Student: The target is a DUF952 domain-containing protein from Umbelopsis.

Target sequence: MVDQAYLYKIILPDSAFIEQSPASQFEPTPFDVASGFVHLSTAQQTPNTANRFFSSNEAIWVLKIKSAHIASNIKWEMVTHSDDGSNDSFPHLFGTFSVADVADVAKLNKAEDGTWVFPQGWLQ

Starting nanobody, numbered sequentially along the chain: QVQLVESGGGLVQPGGSLRLSCVASGFTISGTMMNWFRQAPGKEREFVAGVNSDGDITYYADSVKGRFTVSRDDAKNTVYLQMNSLKPEDTGVYYCKREGPLDSPDLWGQGTQVTVSS

In silico complex, binder last:
């Protein structure tokens, strides 16, 4: 899937990264480090990723990342989810991204059913 | 033509206040993250403050936290920087910048001069 204008990184609420200089690099999470790559999602994948992996969090933010800036370090790898047998190709970043690569940030709200709600039209 | 135009700069005494405006034309700021930078003579541009597209996340350089407030008014296609408790170190040319989309690496305003001097 090479036509993704943006890729997305779910983070805990923290402005410290985006307050740094444009060249400052995102610090991979402990899960990213253990995996050997930074986990990203497409617009289509991001809601399910938030609901599957961040359901217990009270608040999350999402970084919208300019995919062209990081494309040379993305490998699209198949992931099969054990709970329903579904599979999809996810963007794995072998490297990291910088503050300058961030196009926007969103604060997500939870619906009454506990699922995360994205601003209308924000995922592209 | 697409442009950002800053205004509201001027000469102010230490401890004073100024409010900067950045008006966009040729595009709407709706859906974009907007940032303020400044440049003192002989220095590189440095980040000052920014606001995400929804306006519900604001973020600031350590040197201005608690003194400056960034805001946006998408209906007026304008971003503001309220600067309080100004210090001589705040002197410089202030620029606004549009973050994303991917169509241009640098969309900057022309800048507005702020001078804090007794």
């Amino acid at each position: 899937m090479v036509d993704q204008a943006y890729l997305y990184k779910i983070i805990l609420p923290d402005s410290a990264f985006i307050e740094q200089s444009p060249a400052s690099q995102f610090e991979p999470t402990p899960f990213d480090v253990a995996s050997g790559f930074v986990h990203l999602s497409t617009a289509q994948q991001t809601p399910n990723t938030a609901n599957r992996f961040f359901s217990s969090n009270e608040a999350i933010w999402v970084l919208k990342i300019k995919s062209a800036h990081i494309a040379s370090n993305i490998k699209w790898e198949m992931v099969t989810h054990s709970d329903d047998g579904s599979n999809d190709s996810f963007p794995h970043l072998f490297g990291t991204f910088s503050v300058a690569d961030v196009a926007d940030v969103a604060k997500l709200n939870k619906a009454e059913d506990g699922t995360w709600v994205f601003p209308q039209g924000w995922l592209q | 033509q697409v442009q950002l135009v800053e205004s509201g700069g001027g000469l102010v005494q230490p401890g004073g206040s100024l409010r900067l405006s950045c008006v966009a034309s040729g595009f709407t700021i709706s859906g974009t993250m907007m940032n303020w930078f400044r440049q003192a003579p002989g220095k590189e541009r440095e980040f000052v403050a920014g606001v995400n597209s929804d306006g519900d996340i604001t973020y600031y350089a350590d040197s201005v936290k608690g003194r400056f407030t960034v805001s946006r008014d998408d209906a007026k296609n304008t971003v503001y920087l309220q600067m309080n408790s100004l210090k001589p170190e705040d002197t410089g040319v202030y620029y606004c910048k549009r973050e994303g989309p991917l169509d241009s690496p640098d969309l900057w305003g022309q800048g507005t001069q702020v001078t804090v001097s007794s």

Tutor: All structures and effects on binding here are model predictions, with nothing measured.

Student: The binder's Leu102, in CDR3, rests against target Lys66. Does glycine in its place weaken or strengthen the predicted association?

Tutor: It strengthens it, and this design becomes the current lead. Gly102 forms a backbone hydrogen bond to target Tyr6, perhaps because removing leucine lets the loop settle closer.

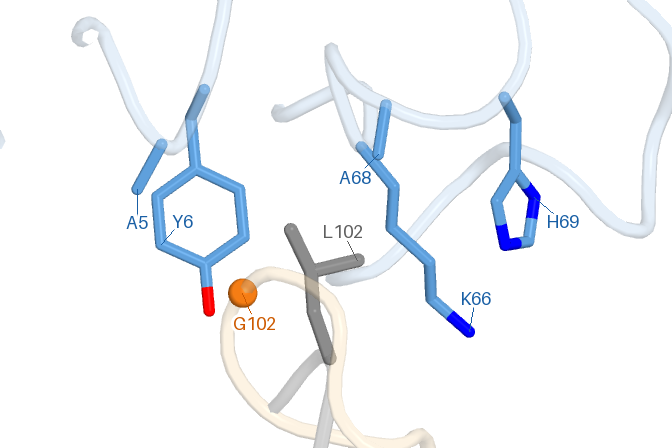
Glycine in place of Leu102 near target Tyr6 and Lys66, with the old side chain gray, the new residue orange and the target blue. These views use one predicted model apiece and draw its polar contacts as dashes; a bond that most other predictions lack is treated as absent in the text.

Student: In CDR2, Asp54 lies against target Pro119. What's the predicted outcome of asparagine there?

Tutor: An improvement, so it is carried forward. Asn54 makes no steady target contact in this design, leaving the gain unexplained by contacts. Shedding a negative charge near an acidic stretch of the target may help.

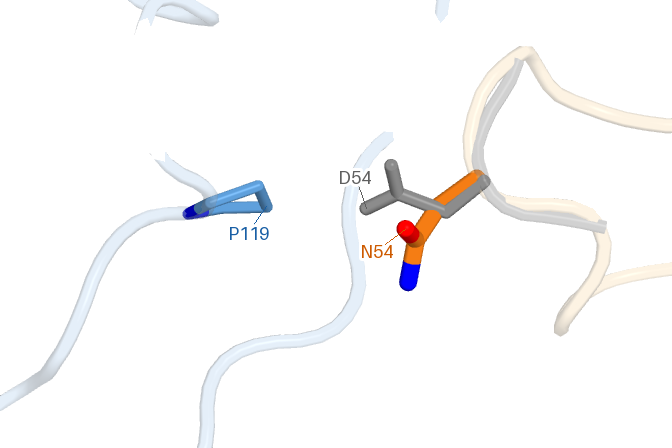
Asparagine in place of Asp54, with target Pro119.

Student: Tyr59 in CDR2 packs against target Ile18 and Glu19. I need a binder at least as good as the current lead. Does lysine in place of Tyr59 clear that bar?

Tutor: No, it is predicted to fall far short, with no reliable binding pose. Lysine could in principle pair with Glu19, but probably cannot replace a broad ring against this helix.

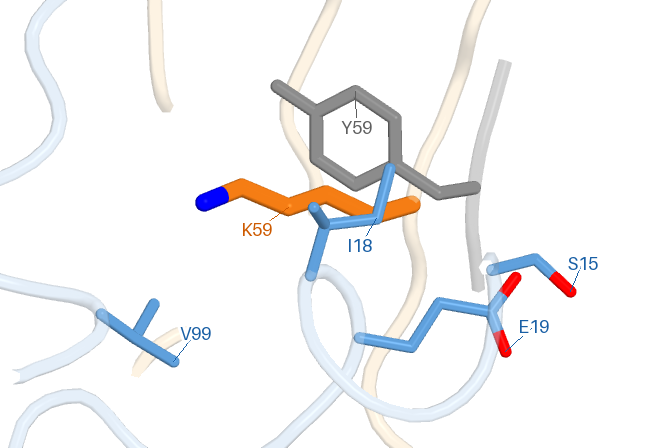
Lysine in place of Tyr59, with target Ser15, Ile18 and Glu19.

Student: Verdict on threonine in place of Ile57, the CDR2 residue touching target Trp61, Val105 and Lys107?

Tutor: Strongly detrimental in the prediction, and the complex becomes uncertain. Threonine is shorter and more polar, so it likely fills this hydrophobic spot poorly.

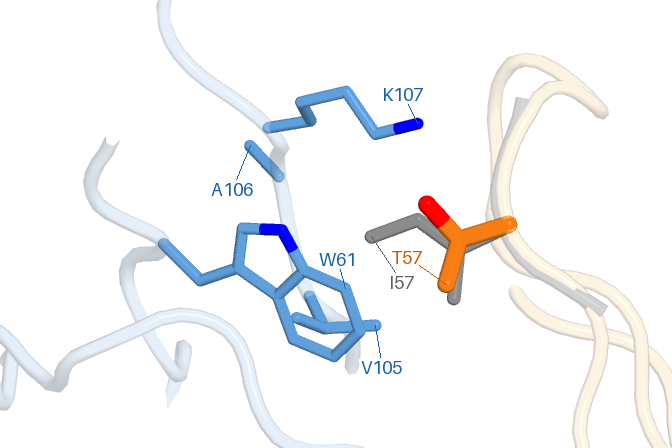
Threonine in place of Ile57, laid onto the earlier pose, with target Trp61, Val105 and Lys107.

Student: Ser53 in CDR2 hydrogen-bonds to target Asp104 through both backbone and side chain. Does tryptophan there weaken or strengthen modelled binding?

Tutor: It weakens it greatly, and no convincing pose emerges. The substitution removes the hydroxyl and presumably crowds a close polar contact.

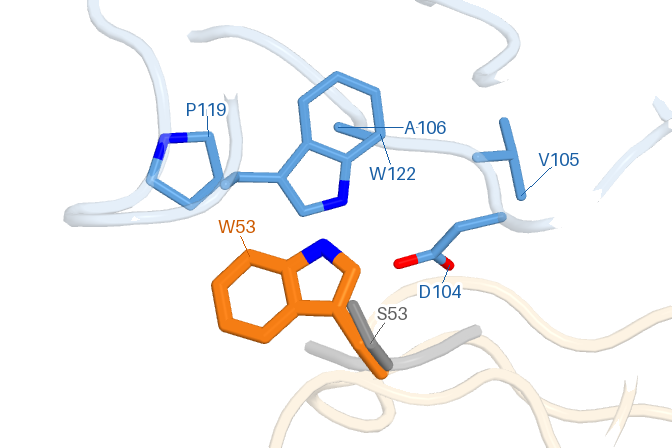
Tryptophan in place of Ser53, laid onto the earlier pose, with target Asp104, Pro119 and Trp122.

Student: What's the expected outcome of tryptophan in place of Asp56, which makes a backbone hydrogen bond from CDR2 to target Lys107?

Tutor: A large reduction, with the binder's placement left in doubt. Tryptophan could make the same backbone bond, so its bulk may disturb the turn, or the negative charge near Lys107 may be missed.

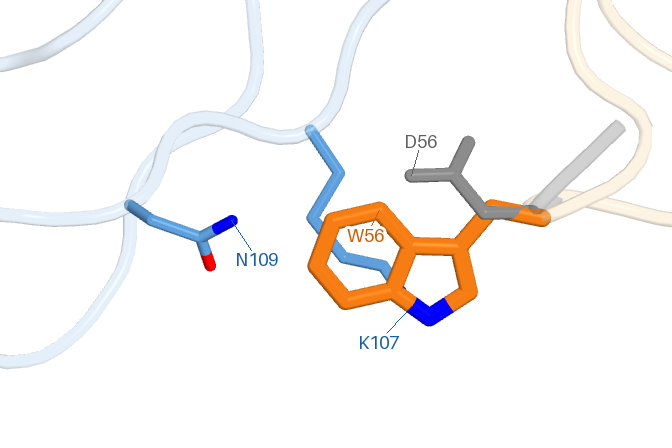
Tryptophan in place of Asp56, laid onto the earlier pose, with target Lys107 and Asn109.

Student: Pro101 in CDR3 only grazes target Tyr6. Does tyrosine there at least match the current lead?

Tutor: No, predicted binding is far worse. Tyr101 does pack against Tyr6, and binder Asn54 touches target Pro119, so the contacts don't account for the loss. Proline's rigidity may be what shapes this loop.

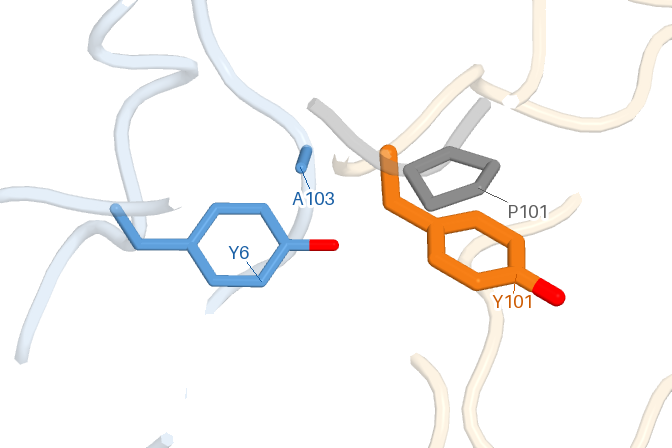
Tyrosine in place of Pro101, with target Tyr6 and Ala103.

Student: Glu99 in CDR3 forms a salt bridge with target Lys66 and touches target Ala103. Verdict on isoleucine in its place?

Tutor: Beneficial by prediction, and it joins Gly102 and Asn54 in the current lead. Ile99 gives up the salt bridge but keeps the Ala103 contact. Binder Gly100 gains a backbone hydrogen bond to Lys66 and Ile57 reaches target Ala106, while Met33 loses target Val102. A nonpolar side chain probably seats better beside Ala103.

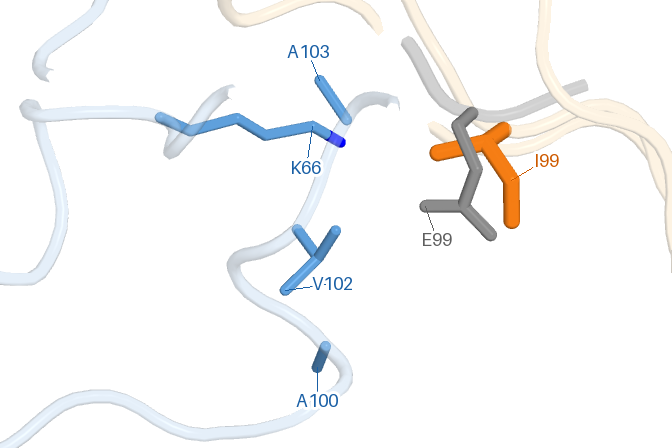
Isoleucine in place of Glu99, with target Lys66, Val102 and Ala103.

Student: Binder Gly102 has that backbone bond to target Tyr6. Does tyrosine in its place weaken or strengthen the computed association?

Tutor: Neither, so glycine stays. Tyr102 keeps the bond and adds packing against target Ala5 and Tyr6. There seems to be room for a ring, but little reward.

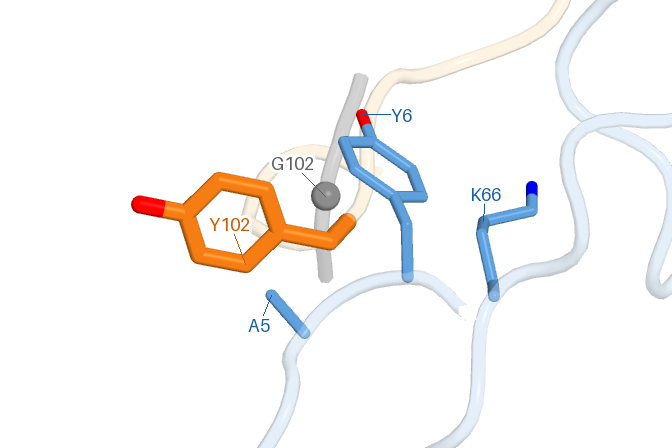
Tyrosine in place of Gly102, with target Ala5, Tyr6 and Lys66.

Student: What's the predicted outcome of aspartate in place of Gly31, a CDR1 residue that just brushes target Asp104?

Tutor: No meaningful shift, and it isn't adopted. Asp31 is just as marginal a contact, likely too peripheral for its charge to matter.

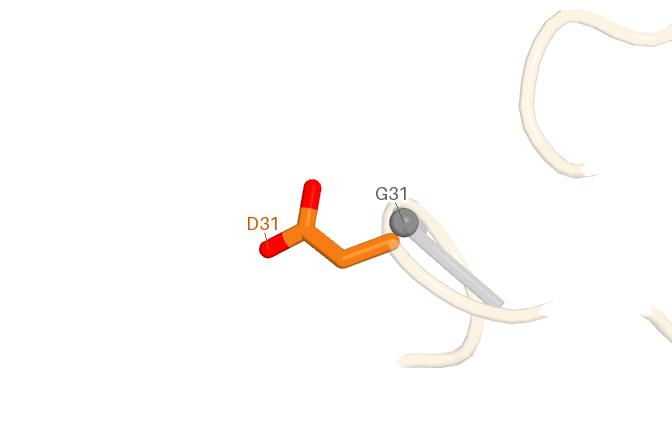
Aspartate in place of Gly31, with no target residue near enough to draw.

Student: Binder Asp106, in CDR3, forms a salt bridge with target Lys66. Does tyrosine there keep up with the current lead?

Tutor: No, the prediction puts it far behind. Tyr106 finds no steady contact, the pose shifts, and binder Gly102 loses its bond to target Tyr6. Unlike the earlier salt bridge from Glu99, this one appears to anchor the loop.

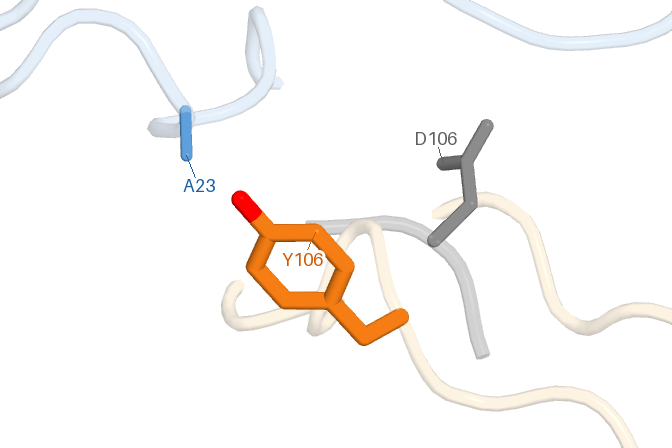
Tyrosine in place of Asp106, with the old binder laid onto the new pose and target Ala23 drawn.

Student: Verdict on valine in place of Gly102, again at the backbone bond to target Tyr6?

Tutor: Neutral in the model, so the current lead stands. Val102 keeps the bond and touches target Ala5, Tyr6 and Lys66. Glycine, tyrosine and valine all make this bond and fare alike, whereas the starting leucine lacked it. That suggests the bond matters more than smallness.

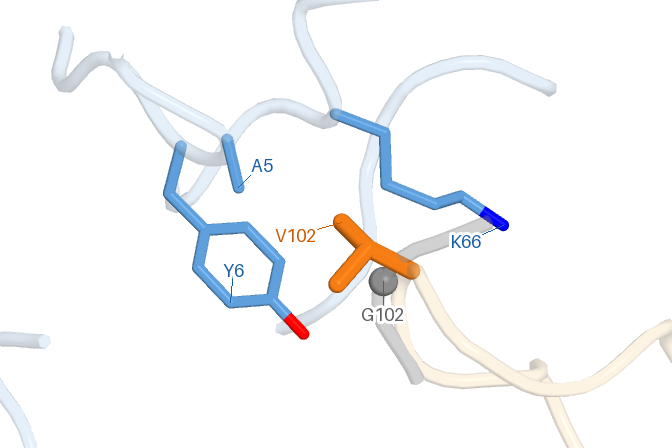
Valine in place of Gly102, with target Ala5, Tyr6 and Lys66.

Student: Binder Ile57 now contacts target Trp61, Val105, Ala106 and Lys107. Does tryptophan there weaken or strengthen predicted binding?

Tutor: It weakens it sharply. Trp57 retains Trp61 and Lys107 and reaches target Ser15, but loses Val105 and Ala106. Binder Met33 regains target Val102, while Phe47 and Asp62 part from target Glu19 and Asn52 stops packing on Val105. Taken with threonine, this implies the site needs the right size as well as hydrophobicity.

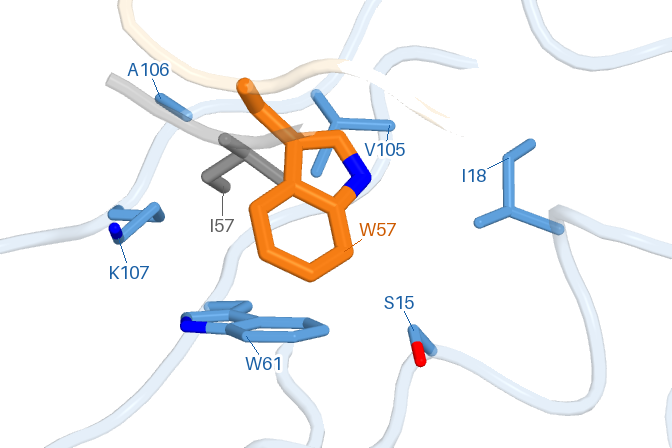
Tryptophan in place of Ile57, with target Ser15, Trp61, Val105 and Lys107.

Student: Asn52 in CDR2 packs against target Val105 and hydrogen-bonds to its backbone. What's the modelled outcome of tryptophan in its place?

Tutor: A large reduction, leaving no trustworthy pose. A bulky ring probably cannot fit where the small amide meets the target's strand.

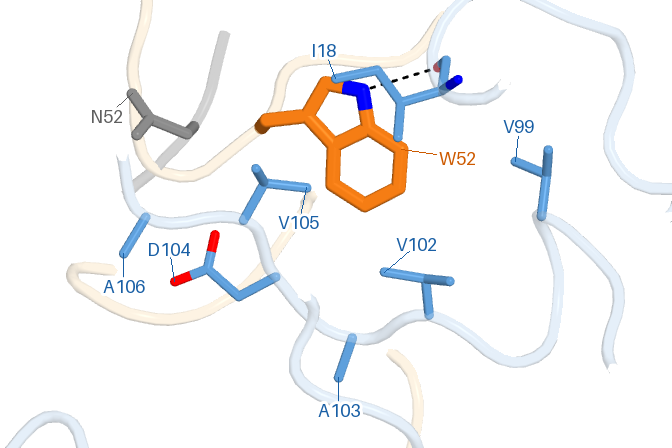
Tryptophan in place of Asn52, with target Ile18, Asp104 and Val105.

Student: Does phenylalanine in place of Tyr59, against target Ile18 and Glu19, hold the current lead's level?

Tutor: Yes, it is predicted to match it, though tyrosine is retained. Phe59 keeps both contacts and adds target Ser15 and Val105. Binder Met33 picks up target Val102, and Asn52 loses its packing on Val105. The hydroxyl looks dispensable.

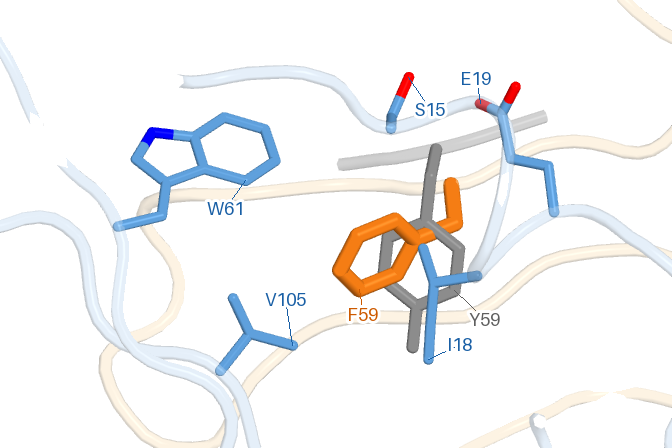
Phenylalanine in place of Tyr59, with target Ser15, Ile18, Glu19 and Val105.

Student: Verdict on leucine in place of Gly100, whose backbone bonds from CDR3 to target Lys66?

Tutor: Detrimental, the model says. Leu100 keeps that bond and binder Ile99 gains contact with Lys66, but Gly102 loses its bond to target Tyr6. The added side chain may bend the loop away.

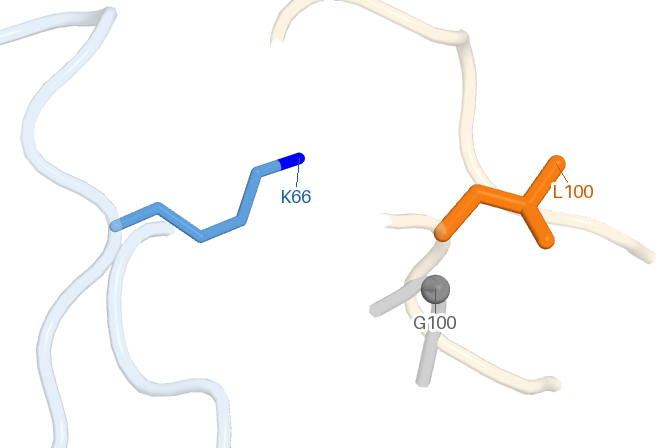
Leucine in place of Gly100, with target Lys66.

Student: Binder Ser104, in CDR3, hardly touches target Lys66. Does tyrosine there weaken or strengthen the expected association?

Tutor: It weakens it severely, and no dependable pose remains. So faint a contact doesn't explain that; serine may support the loop's own shape.

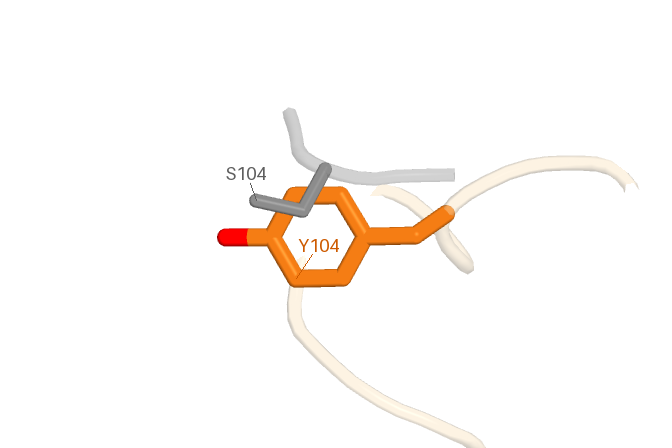
Tyrosine in place of Ser104, laid onto the earlier pose, with no target residue near enough to draw.

Student: What's the predicted outcome of glycine in place of Tyr59, the ring against target Ile18 and Glu19?

Tutor: A large reduction, with no clear docking position. Phenylalanine serves here while lysine and glycine do not, which points to aromatic packing as the requirement.

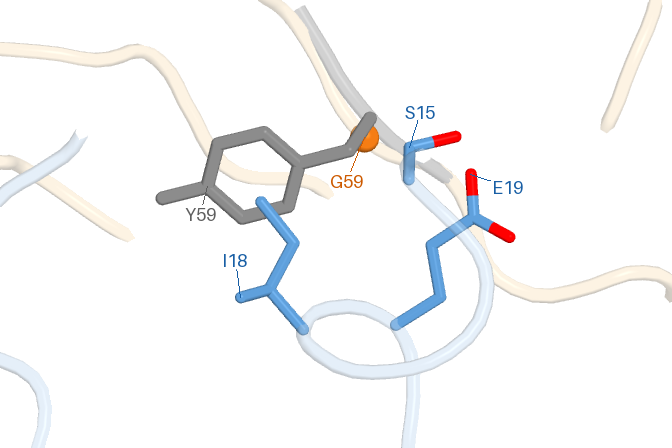
Glycine in place of Tyr59, laid onto the earlier pose, with target Ser15, Ile18 and Glu19.

Student: Which design is best overall?

Tutor: The one combining glycine in place of Leu102, asparagine in place of Asp54 and isoleucine in place of Glu99. It is predicted to bind far better than the start, with a confidently modelled interface.

Final sequence: QVQLVESGGGLVQPGGSLRLSCVASGFTISGTMMNWFRQAPGKEREFVAGVNSNGDITYYADSVKGRFTVSRDDAKNTVYLQMNSLKPEDTGVYYCKRIGPGDSPDLWGQGTQVTVSS

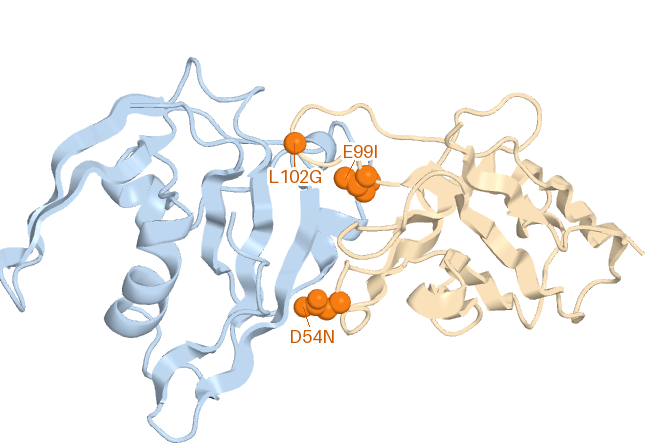
The final complex, with the target pale blue, the binder pale orange and the changed side chains as orange spheres.

Student: So what does this target want from a binder?

Tutor: The predictions favor a closely fitted CDR2. That means small polar Asn52 and Ser53 against target Val105 and Asp104, Asp56 by target Lys107, a medium hydrophobic Ile57 against target Trp61, and an aromatic residue at 59 on target Ile18 and Glu19. Neutral asparagine beats aspartate at 54. Binder framework residues Phe47, Tyr60 and Lys65 also engage Glu19, though their contribution is untested.

In CDR3, they favor nonpolar Ile99 on target Ala103, backbone bonds from Gly100 to target Lys66 and from position 102 to target Tyr6, and Asp106 paired with Lys66. Binder positions 31 and 102 tolerate some variety. They argue against large rings at binder positions 52, 53, 56, 57, 101, 104 and 106, leucine at 100 or 102, threonine at 57, and losing the ring at 59. Extra contacts alone do not promise better predicted binding.